# Binding an arginine-rich surface on a MerR regulator

An exposed, positively charged protein surface is a difficult site for a binder. Its charged groups are already well solvated, so a partner must replace the water it displaces with suitably placed polar groups, while also accommodating the hydrophobic side chains among them. The target here is such a surface on a MerR-family DNA-binding transcriptional regulator from Pseudomonadota, and the binder is a helical miniprotein of 93 residues.

Target sequence: MKLLDIGEITERSGVKPSTLRYYEEVGLIQSVTRHGLRRQYEPQILTKLALITLAKAGGFSLNEIAGMFSEQGQLQIPRDQIRERADQIDEQIKELTALRNVLHHVADCPAPSHLECPSFQRMLKTTGKRQQTKRNRRPNSQRFPIVLQAE

Starting binder: GPDQERIFRRLWRLFRAFLRELARRFGITLTEADFDRFRRLFRALYFGEISESEFLDGLARVNPALRRYRRDIDRFLDVLEDLDRQFEEELAQ

The two are predicted to dock like this:
């Protein structure tokens, strides 16, 4: 079984070395030995990192993620918690869809300035109302990392 | 092997220089006897005889003033880890 150092893990997973070191500091991952000063990990860490990355993309904090792994490394998330996160992601999709639609209208608007664009003015009014509504719910300020989105 | 000894000596020189600069900045007295002990601890770490935690604890036992700078030393070990990888790659060419 070939062990991996931090550099190899970064190349294969895209997780930065500082993040890997932080994950080890907080106990999410653990090296099995050293070669010189270089930490060595079992190749199974790549799967664990993918699971951690997916859970972060789903809006879970690292503390929540740490509690989701058994001592044997199996991921267990309560189904109600998964459903709640999916609902939160659905809300974020609706917000991003609305923003995308406004940006398309502003980009295509023939008005001589963007401040004169009716779509831009509506966006300013809608953004104000959404901020008021979010204040009452205290929305999760963690944003879903948009890996597939160009912007 | 001889390649590991060469890399160890390069890493030790960097770590020693780091400790000298730390001592200069914060007024820590480090003796030549301290550095002899630090070198033995660093060698034990590099060759896998002790853990990083045992190494950091050992440094503080040799000179207690270093306990306050445990985090700074740990951060520098991360830099040395990256250099260790780089030095290994240089030898593979």
């Amino acid at each position: 079984m070939k062990l991996l150092d931090i550099g190899e893990i970064t190349e294969r997973s895209g997780v930065k070395p500082s993040t890997l070191r932080y994950y080890e500091e907080v106990g999410l991952i653990q090296s099995v030995t050293r070669h010189g000063l270089r930490r060595q990990y079992e190749p199974q860490i790549l799967t664990k990192l993918a699971l951690i990355t997916l859970a972060k993309a789903g809006g879970f904090s690292l503390n929540e993620i740490a509690g989701m792994f058994s001592e044997q490394g199996q991921l267990q998330i309560p189904r109600d918690q998964i459903r709640e996160r999916a609902d939160q992601i659905d809300e974020q999709i609706k917000e991003l869809t609305a923003l995308r639609n406004v940006l398309h209208h502003v980009a295509d608007c023939p008005a001589p300035s963007h401040l004169e664009c009716p779509s831009f003015q509506r966006m300013l009014k809608t953004t104000g109302k959404r901020q008021q509504t979010k204040r009452n719910r205290r929305p999760n300020s963690q944003r879903f990392p948009i890996v597939l989105q160009a912007e | 092997g001889p390649d590991q000894e060469r890399i160890f000596r390069r890493l030790w020189r960097l770590f020693r220089a780091f400790l000298r600069e730390l001592a200069r900045r914060f007024g820590i007295t480090l003796t030549e006897a301290d550095f002899d002990r630090f070198r033995r601890l660093f060698r034990a770490l590099y060759f896998g005889e002790i853990s990083e935690s045992e190494f950091l604890d050992g440094l503080a036992r040799v000179n207690p003033a270093l306990r306050r700078y445990r985090r700074d030393i740990d951060r520098f070990l991360d830099v040395l880890e990256d250099l260790d990888r780089q030095f290994e790659e240089e030898l593979a060419q």

All structures and binding changes described here are computational predictions, not observations.

The target presents Ile6, Pro17 and Arg21 on helices, and Arg34, Arg38 and Arg39 on strands flanking a loop that holds Gly36 and Leu37. Residues numbered below 40 belong to the target unless stated otherwise, and higher numbers belong to the binder. Each variant is compared with the parent sequence, meaning the best design up to that point.

## The binder's fourth helix

The first swap, L80D, replaces a helix 4 leucine that rests against the target's Leu37. The variant is expected to be a weaker binder and is set aside. Asp80 still reaches Leu37, but a carboxylate beside a hydrocarbon probably loses hydration without gaining a polar partner.

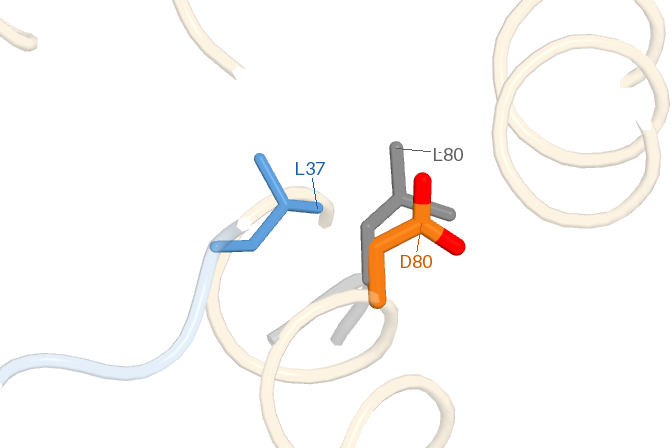
L80D beside Leu37, with the old side chain in gray, the new one in orange and target residues in blue. Here and below, any dashes link polar atoms that lie close in one sampled model; the text counts only contacts that most of the models share.

E81Y alters a glutamate that forms salt bridges with Arg21 and Arg39, hydrogen bonds to the Arg39 backbone and lies against Leu37 and Arg38. A much weaker binder is expected. The complex cannot be modelled with confidence, so the tyrosine's contacts are unknown, although a bulky neutral ring seems a poor substitute for a carboxylate between two arginines.

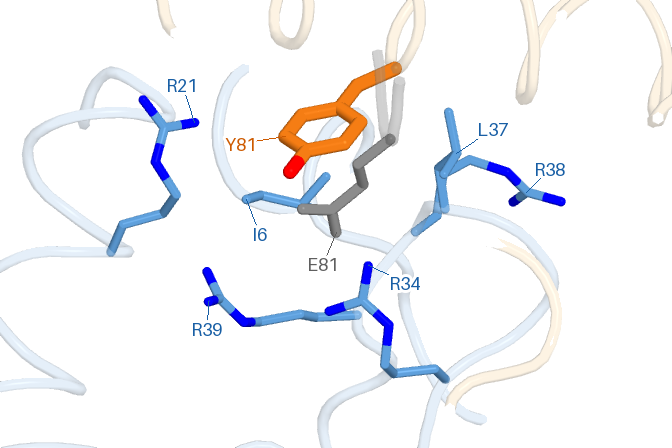
E81Y with the target's Ile6, Arg21, Arg34, Leu37, Arg38 and Arg39.

R85M removes an arginine that pairs with Asp5 and Glu11 and touches Gly7, but also sits near the like charge of Arg38. This variant is expected to be a stronger binder and becomes the parent sequence. Met85 lies against Ile6, Pro17 and Arg38. Nearby, Glu81 reaches Ile6 and the Asp84 backbone bonds to Arg38, while some contacts with the target loop fall away. Hydrophobic contact and relief of repulsion apparently outweigh the lost salt bridges.

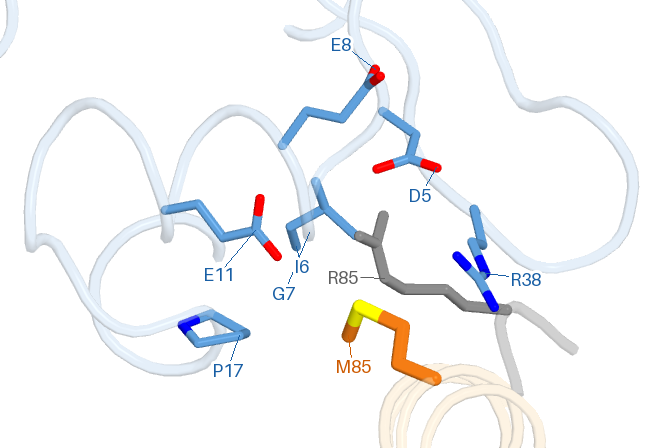
R85M among the target's Asp5, Ile6, Gly7, Glu11, Pro17 and Arg38.

M85A shortens this methionine, with its reach to Ile6, Pro17 and Arg38, to a methyl group. The expectation is a weaker binder, so methionine stays. Ala85 touches only Arg38, and the neighbouring contacts largely revert. Since alanine is also uncharged, methionine probably contributes by covering the hydrophobic patch as well.

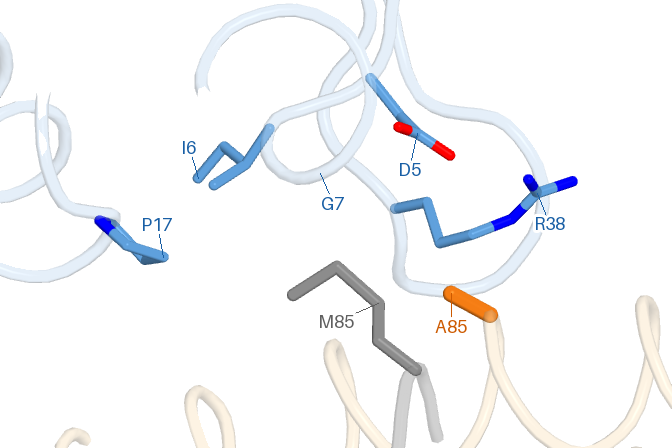
M85A near the target's Ile6, Pro17 and Arg38.

Asp78 pairs with Arg21, Arg34 and Arg39 in this parent, and its backbone hydrogen bonds to Arg21. Lengthening it with D78E is expected to give a weaker binder. Glu78 keeps the backbone bond but forms a salt bridge only with Arg39. The charge is unchanged, which suggests that the extra methylene fits poorly.

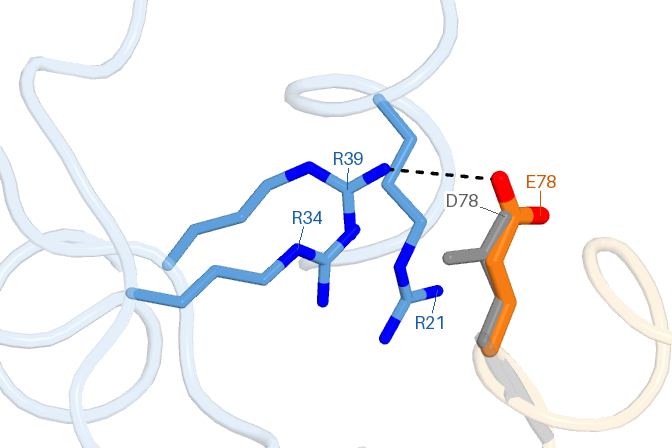
D78E with the target's Arg21, Arg34 and Arg39.

One turn along, D82L replaces another salt-bridge partner of Arg21. The variant is expected to be a far weaker binder. Leu82 contacts Pro17 and Arg21, but the salt bridge disappears, as does the backbone bond from Asp78. The added hydrophobic contact probably cannot repay the disruption of this polar network.

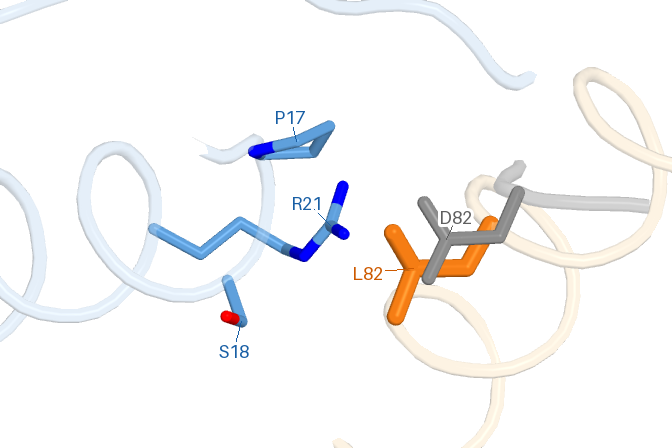
D82L beside the target's Pro17, Ser18 and Arg21.

## The target loop and its surrounding arginines

L45V/E52W changes two helices at once. Leu45 in helix 2 touches Leu37, while Glu52 in helix 3 forms a salt bridge with Arg34. Together the swaps are expected to make a stronger binder, and both enter the parent sequence. Trp52 lies against Arg34 and Leu37, Val45 only grazes Gly36, and Phe42 now meets Leu37. An indole suits both arginine and leucine neighbours, and the smaller valine may make room, but neither swap is tested alone.

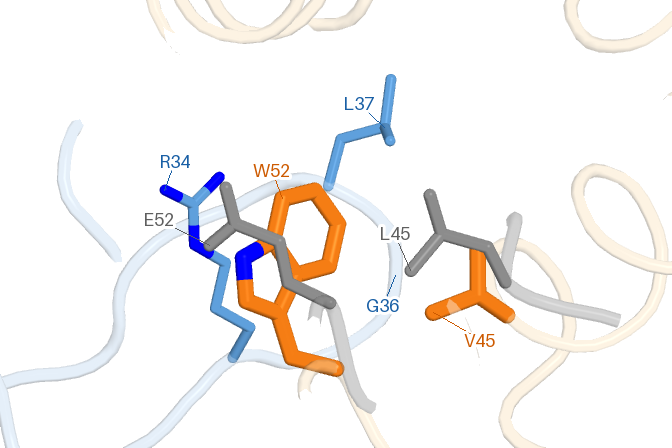
L45V/E52W around the target's Arg34, Gly36 and Leu37.

D78S/D84S replaces two helix 4 aspartates. Asp78 now pairs with Arg21 and Arg39, and Asp84 with Arg38, and each also bonds to an arginine through its backbone. A much weaker binder is expected to result. Ser78 merely rests on Arg21 and Ser84 hardly reaches Arg38. New loop contacts from the binder's Leu11 and Tyr46 seem unable to offset the lost polar bonds, though the pair does not show which serine matters more.

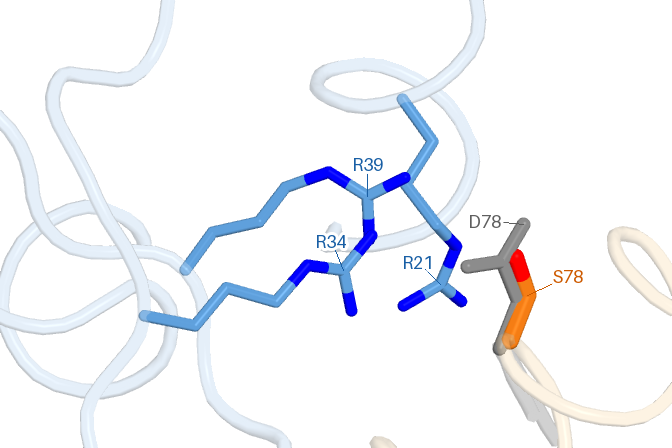
The D78S swap with the target's Arg21, Arg34 and Arg39.

E81Y is next applied to the current parent sequence, where Glu81 bridges Arg21 and Arg39 and also touches Ile6, Leu37 and Arg38. It is expected to be a far weaker binder here too. The binder shifts on the target: Tyr81 hydrogen bonds to Ser31 and lies against Leu37 and Arg39, while Asp78 loses Arg21 altogether. Glu81 therefore appears to hold the helix in position.

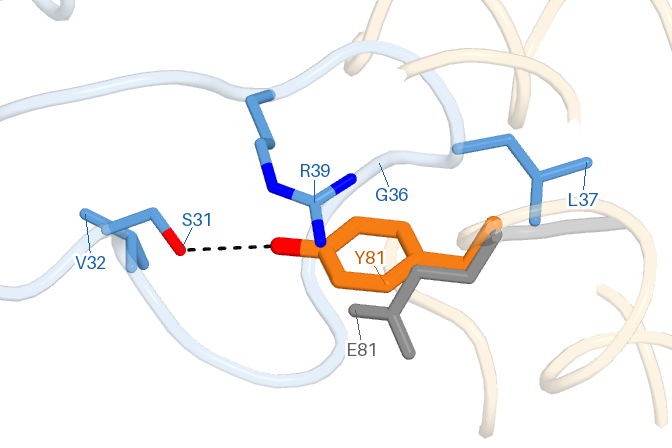
E81Y near the target's Ser31, Gly36, Leu37 and Arg39, with the old binder laid onto the new pose.

D84S alone changes the aspartate that holds Arg38 through both a salt bridge and a backbone hydrogen bond. This single swap is expected to yield a much weaker binder. Ser84 retains the backbone bond and adds a side-chain hydrogen bond, so the missing charge is the likely cause. This loss could also account for the result of the double serine variant.

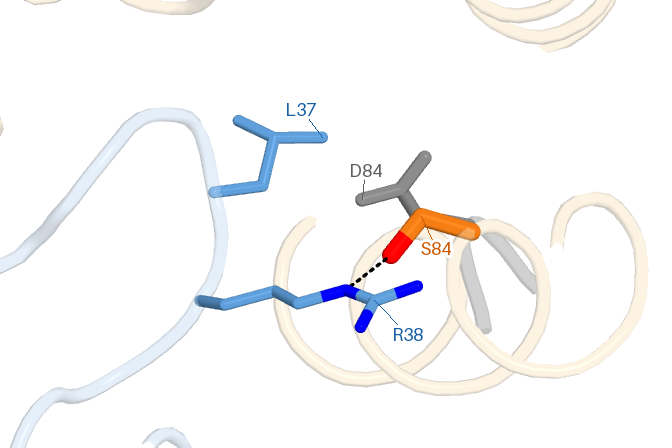
D84S beside the target's Leu37 and Arg38.

W52E/D84E restores glutamate where tryptophan covers Arg34 and Leu37, and lengthens the aspartate paired with Arg38. The combination is expected to be a far weaker binder. Both glutamates form salt bridges, but position 84 loses its backbone bond, and neither position 52 nor Phe42 touches Leu37. Charge pairing alone seems insufficient, although the cost cannot be divided between the swaps.

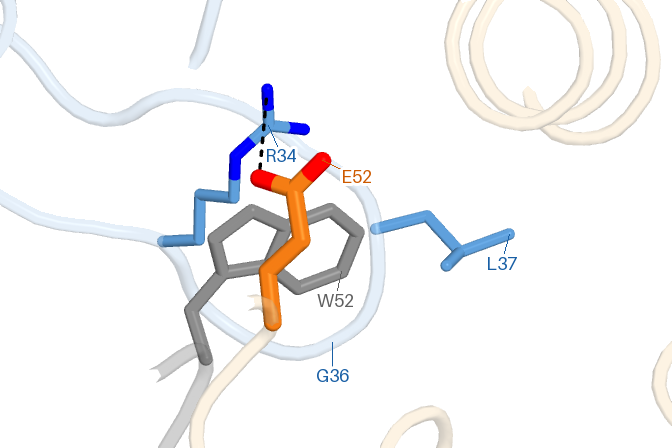
The W52E swap with the target's Arg34, Gly36 and Leu37.

## Helix 2 against Leu37

F42S removes an aromatic ring that leans on Leu37. The variant is expected to be about as strong a binder as the parent sequence, which is retained. Ser42 makes no lasting target contact, while Leu80 moves against Leu37 and may compensate. The ring appears dispensable.

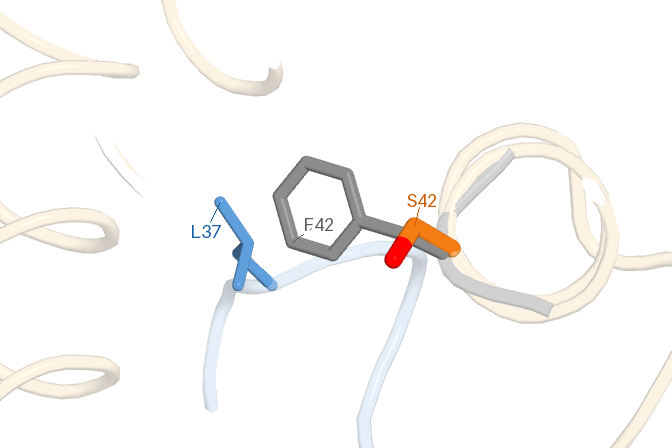
F42S beside the target's Leu37.

F42P puts proline in place of the same Leu37-facing ring. Here a weaker binder is expected. Pro42 also lacks a stable contact, though Leu80 and Asp84 meet Leu37 and Trp52 bonds to the Gly36 backbone. Because serine is tolerated, the likely cause is strain in helix 2, as proline has no amide hydrogen to donate.

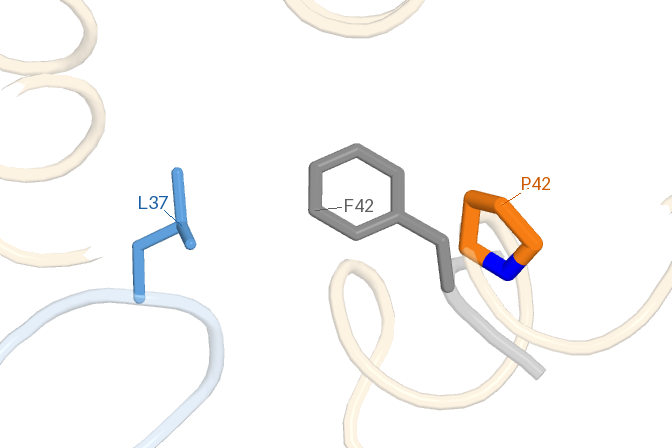
F42P beside the target's Leu37.

Y46K/E88Q changes a helix 2 tyrosine that touches Leu37 and a helix 4 glutamate paired with Arg38. The pair is expected to produce a weaker binder. Lys46 still contacts Leu37, but Gln88 only brushes Arg38 and Phe42 loses its contact. Both swaps make the binder more positive against a cationic site, so either or both could be responsible.

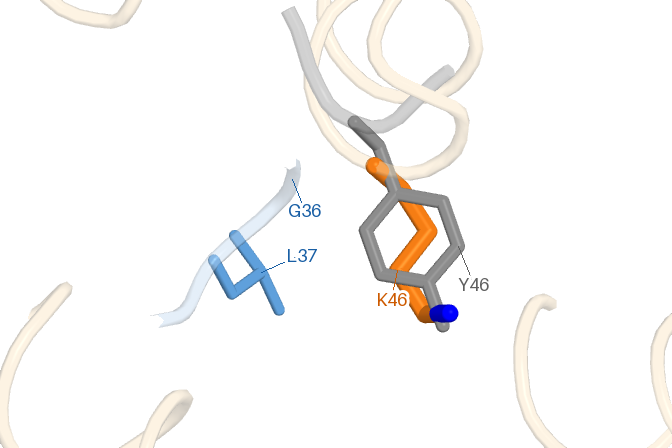
The Y46K swap with the target's Gly36 and Leu37.

## The polar face of helix 4

D78N turns the carboxylate paired with Arg21 and Arg39 into an amide of similar size. The variant is expected to be a comparable binder, and the parent sequence stands. Asn78 keeps the backbone bond and contact with Arg21, and hydrogen bonds to Arg39. Taken with D78E, this suggests that shape matters more than charge here.

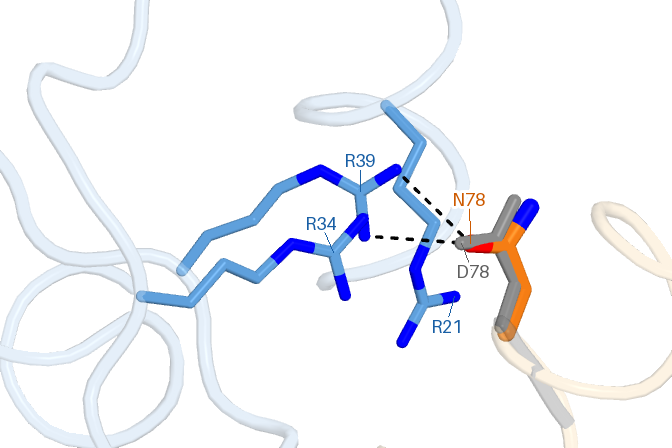
D78N with the target's Arg21, Arg34 and Arg39.

D84N makes the same substitution at the aspartate bonded to Arg38. The expected result is a much weaker binder. Asn84 lies against Arg38 with neither the salt bridge nor the backbone bond. As with serine, a neutral polar group appears unable to replace this charge.

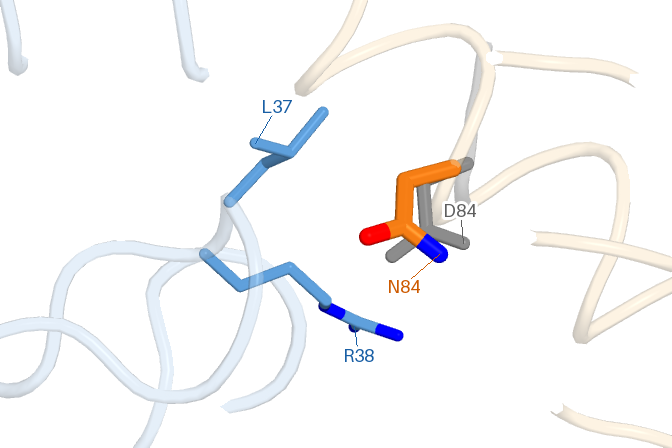
D84N beside the target's Leu37 and Arg38.

D78N/L80I combines the amide swap at the partner of Arg21 and Arg39 with a change to Leu80, which now only skims Leu37. It is expected to be neither a stronger nor a weaker binder, and is not carried forward. Asn78 repeats its earlier contacts and Ile80 remains marginal, consistent with two conservative changes.

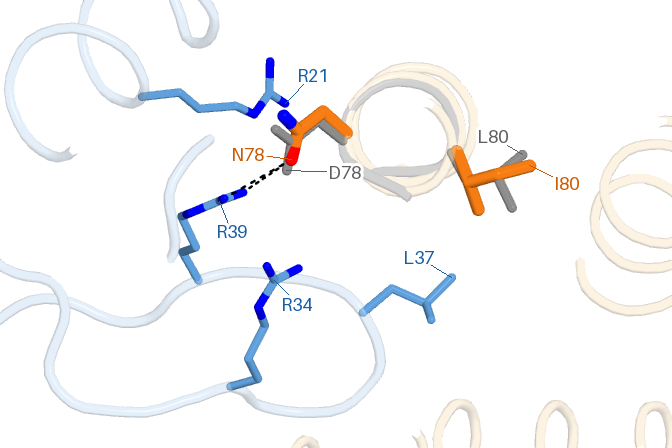
D78N/L80I with the target's Arg21, Arg34, Leu37 and Arg39.

## What the site asks of a binder

The best design carries L45V/E52W/R85M. It has a confidently modelled interface and is expected to be a stronger binder than the starting design.

Final binder: GPDQERIFRRLWRLFRAFLRELARRFGITLTEADFDRFRRLFRAVYFGEISWSEFLDGLARVNPALRRYRRDIDRFLDVLEDLDMQFEEELAQ

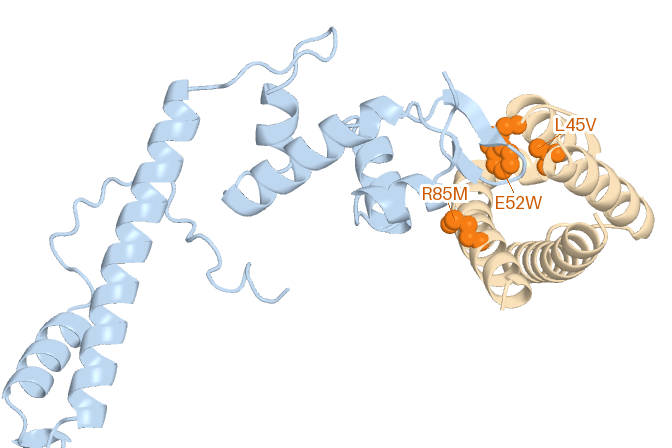
The final complex, with the target in pale blue, the binder in pale orange and side chains that differ from the start as orange spheres.

The predictions favor an acidic face on helix 4, with Glu81 between Arg21 and Arg39, Asp82 beside Arg21, and Asp84 against Arg38. Position 78 suits a short side chain, either aspartate or asparagine. Glu88 and Arg75 add salt bridges to Arg38 and Glu25, though their individual value is untested.

They also favor hydrophobic contact beside these charges: a long, uncharged side chain at 85 to reach Ile6, and Trp52, together with Val45, to cover Arg34 and Leu37. Position 80 accepts leucine or isoleucine, and position 42 tolerates serine.

The changes predicted to weaken binding, and so best avoided, are neutral replacements at 81, 82 or 84, glutamate at 78, aspartate at 80, arginine or alanine at 85, proline at 42, and the combinations Y46K/E88Q and W52E/D84E.